The target is an SMI1/KNR4 family protein from Streptosporangiaceae, possibly a single domain of it. Its site combines helices and loops, with a hydrophobic patch bordered by polar and mostly acidic side chains.

Target sequence: MAHEDLVAHYQRLLDVAQFLETGLSWTAVQPLVEPMGIEDVAASVAGPGFGIEESEVEGDGVFIDESGPSIMLLDLEGGLFSHYEPSRLERLSAGARVWHLEWNVNGNGALAYAADGRLRLVMPDLRPADVYGPDPHALDHLLRRLPEPSARLSHARAMSLVEVDSGAYLDLDWLDSPQCRVVFPGEE

The starting minibinder has 67 residues: MTPEQRLEFEDLVIDYFRRNGEKPIYNRIKAKGGDATMTETDIKEALWKEFRPIYFRLRREFKEANA

Here is the predicted structure of the unmutated complex.
């Protein structure tokens, strides 16, 4: 019941902010050992010499914020994180749990989960039946609660599962307010 | 945005896409000669590039009108 309300929340978000429906790169980093702030995560992904500036959430930017117990990143440029080349996800996960949700205009996507410095699980094409990795049961507590067997999760449901497990949260008020943007070295 | 402005903006955006759908975007792609040589993936990618500017323009115009 309450989980279906969360799915409806993300469906509404995607119905309004339709550009996210055509492409998403959303990552949540939940620190487990030492506290982590926005600057710690930005330094990890952008390297030394990074900057942080306030900007409208638009264009080709990487946006970062505290969200519940997590630090989240919304990458509107694309390419920052990848389940195919997971070194950034793995580095972030050394002292944190990390969820990365991505899809493109063709509906190709994945949910990736990293912990203890390693990529643990990938759900390719958002298909629970196709989950693979060294810890393919790491998210069973979420997947066993799905209302029906499904070959593919809806985008809204995939986002809801990230929120349930990470505590990270997106809504339209966040998207339509100025947020921190990561400035990569050499970017201007 | 106030809660009332939030709902008004959301309805404005949804209504825009319902009335216009993908049609204005598709017509621009077709005018560029795209539908004769473009794959399905190419068309979807072009539509994606049009959706972001539309949302951000509607948001900017709404904020300016209610500033």

The binder's first helix meets target R12, V16 and L172, while its third runs from target V105 past F19 to E58 and D176. All structures here are computer models, and the binding effects are predicted from them rather than measured. Each step makes one or two swaps in the incumbent, the best design so far.

Does the V13W, W48R variant improve binding to the target?

Prediction: No, a large regression. Binder V13 rests on target V16, while binder W48 lies against target T22 and V105 and hydrogen-bonds to T22 and the F19 backbone. The variant has no reliable pose, and either the added bulk or the new charge could be responsible.

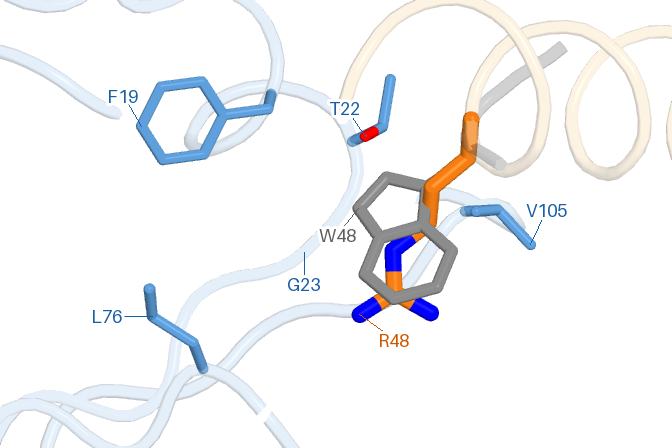
W48R beside target F19, T22 and V105, with the old side chain gray, the new one orange and target residues blue. Throughout, dashed lines are the polar contacts of just the one model drawn; the discussion ignores those that don't recur across predictions.

Does F56G favour or disfavour binding?

Prediction: It strongly disfavours binding. The binder's F56 ring covers target F19, V57 and E58. Glycine removes that surface and tends to loosen helices, either of which may explain why no convincing complex emerges.

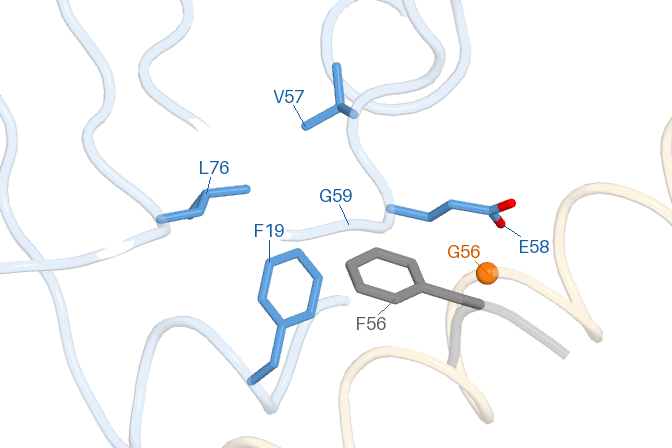
F56G beside target F19, V57 and E58.

What does F9I do to affinity for the target?

Prediction: Affinity decreases sharply. Binder F9 only grazes target D176, and the variant cannot be placed with confidence, so the contacts do not explain the loss.

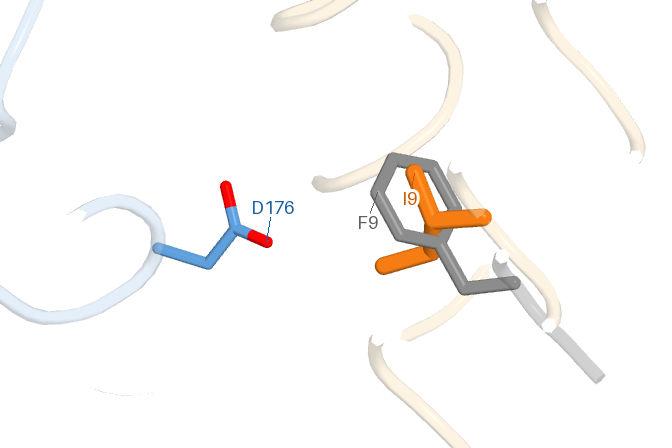
F9I near target D176, with the variant laid onto the earlier design's pose.

Is E10Y an improvement in binding?

Prediction: No, a regression. Binder E10 forms a salt bridge with target R12 and also leans on V16 and L172. The variant's pose is uncertain, but tyrosine cannot supply that charge pairing, a plausible cost.

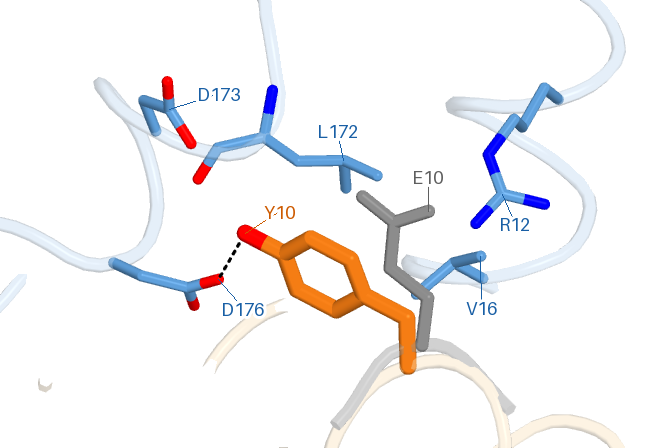
E10Y among target R12, V16 and L172.

Does F56I help or hinder binding?

Prediction: It hinders binding, though less than glycine does, and again leaves no dependable pose. Isoleucine keeps the position hydrophobic, but its branched shape probably substitutes poorly for a flat ring against target F19.

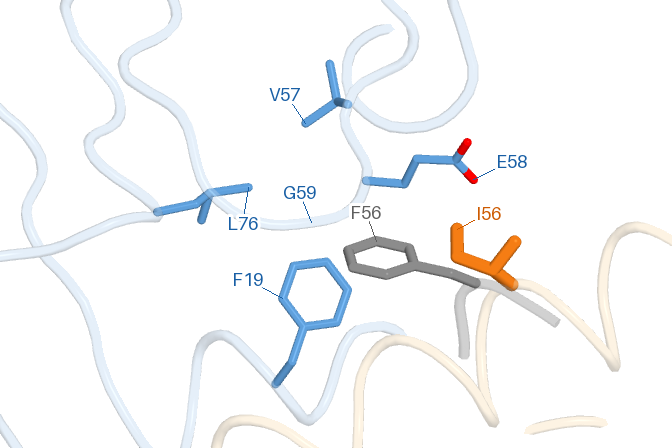
F56I beside target F19, V57 and E58.

How does E10W affect affinity?

Prediction: Affinity decreases, and the modelled placement is unreliable. A second aromatic fares like the first, suggesting that extra surface does not make up for glutamate's pairing with target R12.

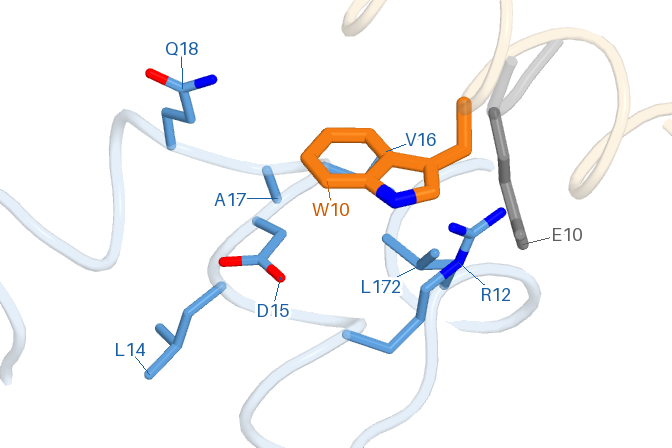
E10W near target R12, V16 and L172, with the variant laid onto the earlier design's pose.

Do W48H and Y55H together improve binding?

Prediction: No, a regression. Binder Y55 sits on target V16, A17 and F19 and hydrogen-bonds to D176, while binder W48 spans target T22 and V105. Both rings shrink, no trustworthy pose results, and this step alone cannot divide the blame.

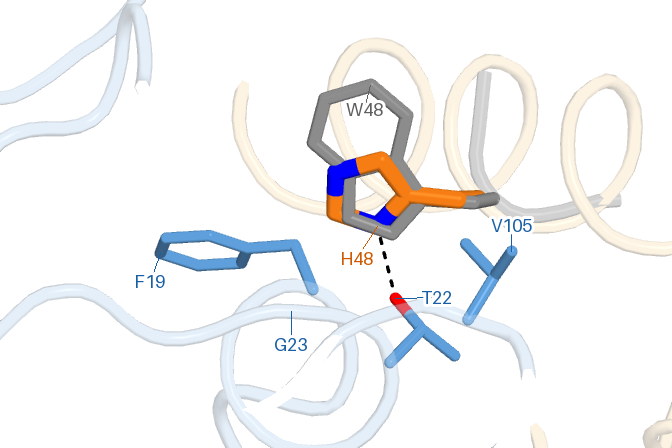
W48H beside target F19, T22 and V105.

Is Y55W favourable or unfavourable for binding?

Prediction: It is unfavourable. Tryptophan is bulkier and lacks the hydroxyl that tyrosine can offer target D176. Poor fit is a reasonable guess, though there is no settled pose to inspect.

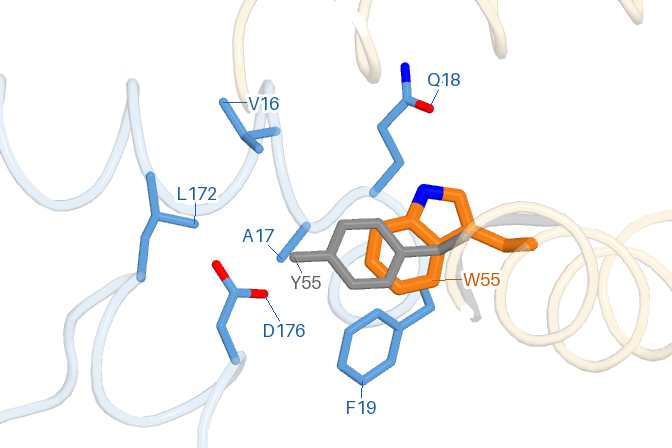
Y55W among target V16, A17, F19 and D176.

What is the effect of W48H alone on affinity?

Prediction: Affinity increases, and this variant becomes the incumbent. Histidine keeps the hydrogen bond and packing with target T22, while giving up V105 and the F19 backbone. A compact polar ring seems sufficient, although fewer contacts do not explain a gain. The result points to Y55H as the liability in the earlier pair.

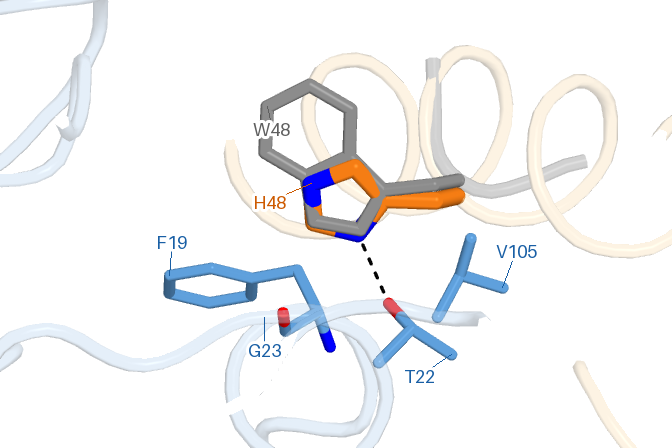
W48H with target F19, T22, G23 and V105.

Does the I14A, E45F variant bind better?

Prediction: No, a regression. Binder position 14 loses its hold on target V16, while the new F45 settles against target V105, which glutamate only brushed. The hydrogen bond from binder T41 to target N106 also disappears. The added packing apparently fails to cover the losses, but neither swap is tested alone.

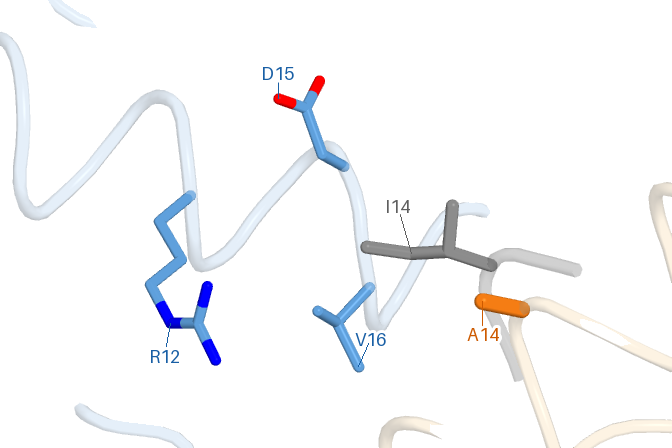
I14A near target R12, D15 and V16.

Does F51L favour or disfavour binding?

Prediction: It favours binding and is carried forward. In the incumbent, binder F51 only skims target Q18 and F19. Leucine does likewise and adds a light touch on T22, though the binder's T41 loses its bond to target N106. The smaller side chain may fit more easily, but these faint contacts offer little evidence.

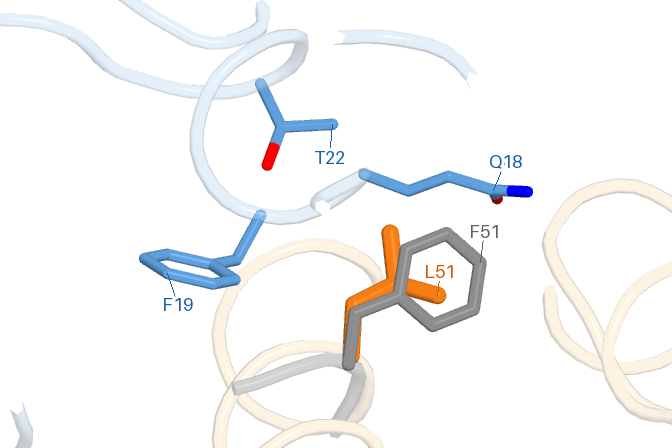
F51L beside target Q18, F19 and T22.

How does affinity respond to V13A?

Prediction: Affinity increases, so A13 joins the incumbent. Alanine retains little of valine's contact with target V16, but binder I14 gains packing on target D15, and binder F56 on target V57. Trimming this side chain may let the helices seat more closely.

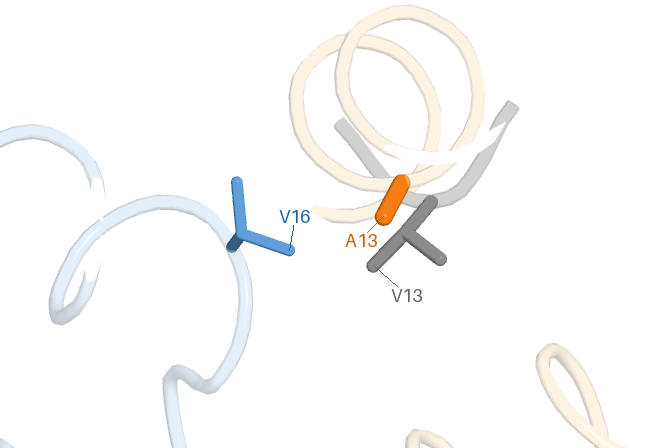
V13A beside target V16.

Does F9K represent an improvement in binding?

Prediction: No, a large regression. Lysine makes no lasting target contact, and binder R6 loses its packing against target L172, D173 and D176, despite gains elsewhere for binder F17, T41 and R52. Taken with F9I, this suggests that the ring supports the binder's own structure.

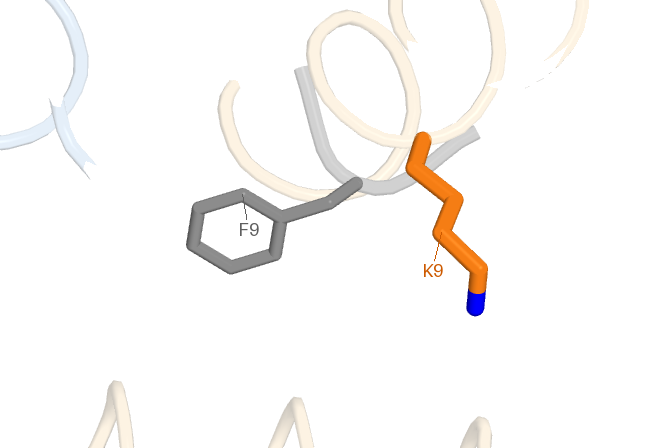
F9K, with the old binder laid onto the new pose and no target residue close enough to draw.

Does R59L work for or against binding?

Prediction: It works for binding and is kept. Arginine makes salt bridges with target E58 and D176 and hydrogen bonds to the V57 and L175 backbones, whereas leucine simply rests on D176. Binder R6 and K63 each lose a contact with D176 too. Farther along, binder T41 regains target N106, and binder H48 reaches target G23 and the F19 backbone. Exposed salt bridges compete with water, so they may be worth less than this adjusted fit.

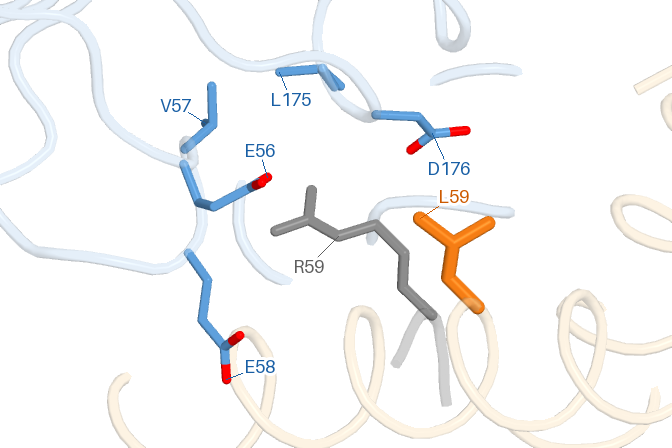
R59L among target V57, E58, L175 and D176.

What do K23Q and L47A together do to affinity?

Prediction: Affinity increases, and both swaps stay. Neither new residue holds the target, and the old L47 only brushed target T22. However, E22 in the binder's second helix now meets target T22 and bonds through its backbone to Q18, while binder I14 gains target R12. Binder R6 and H48 shed some contacts. The benefit looks indirect and cannot be assigned to either swap.

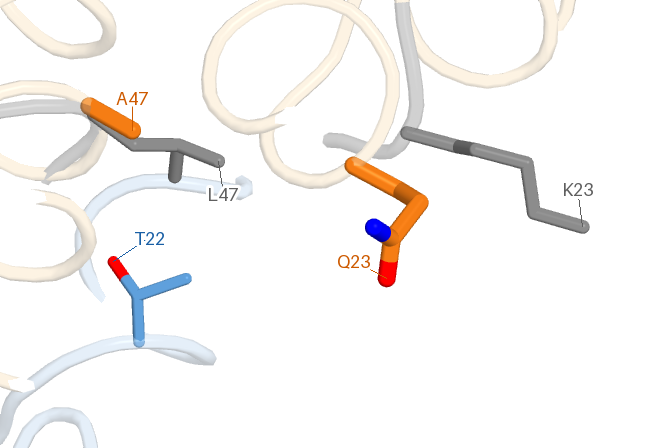
L47A and K23Q, shown with target T22.

Is the L51H variant a better binder?

Prediction: No, a large regression. By now binder L51 nestles against target Q18, F19 and T22, and histidine keeps only F19. Binder E22 trades its bond to target Q18 for one to T22, and binder R52 loses its bond to the target E58 backbone. A polar ring probably suits this spot less well than a compact hydrocarbon.

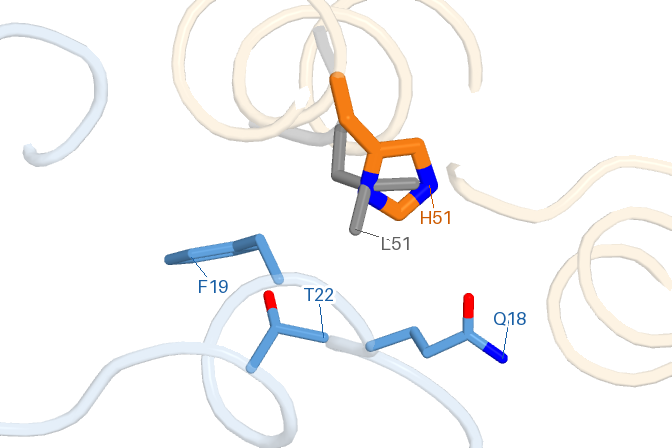
L51H beside target Q18, F19 and T22.

Do R6Y and E10I together favour or disfavour binding?

Prediction: They disfavour binding. Binder Y6 replaces salt bridges to target D173 and D176 with hydrogen bonds and adds packing. Binder I10 keeps target V16 and L172 but lets go of R12, which also loses its bridge to binder D11. Lost charge pairing would fit the other E10 variants, although R6Y may contribute.

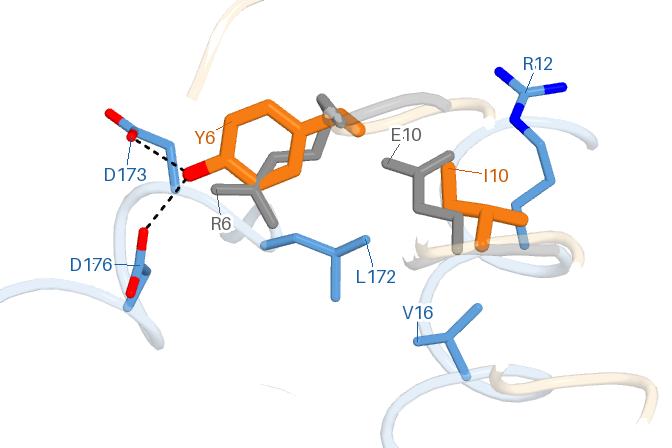
R6Y and E10I among target R12, V16, L172, D173 and D176.

The best design overall carries V13A, K23Q, L47A, W48H, F51L and R59L. It has a confidently modelled interface and is predicted to bind far better than the start.

Its sequence: MTPEQRLEFEDLAIDYFRRNGEQPIYNRIKAKGGDATMTETDIKEAAHKELRPIYFRLLREFKEANA

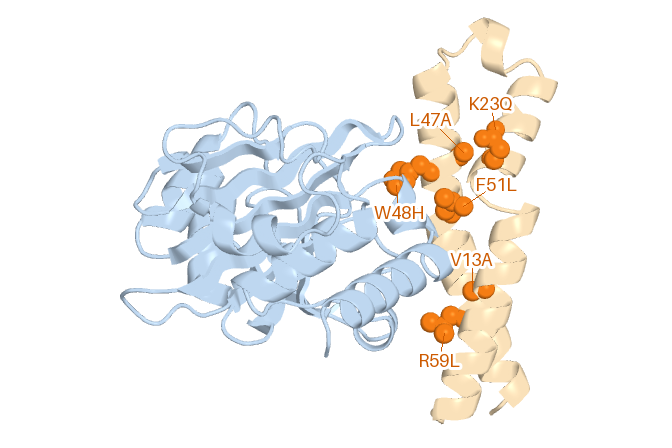
The whole final complex, with the target pale blue, the binder pale orange and side chains that differ from the start as orange spheres.

For this target, the predictions favour a hydrophobic centre around its F19, built from leucine at binder position 51, tyrosine at 55 and phenylalanine at 56. Nearby, binder I14 covers target V16. Complementary charges frame that centre: binder E10 and D11 meet target R12, binder R6 meets target D173 and D176, and binder R52 meets target D60. Of these charges, only E10 is tested alone.

The predictions also favour modest size in several places, with alanine at binder position 13, leucine at 59 and histidine at 48 to hydrogen-bond with target T22. They argue against aromatics at 10, histidine at 51, and replacing the rings at 55 or 56. They also favour leaving binder F9 in place, even though it hardly meets the target.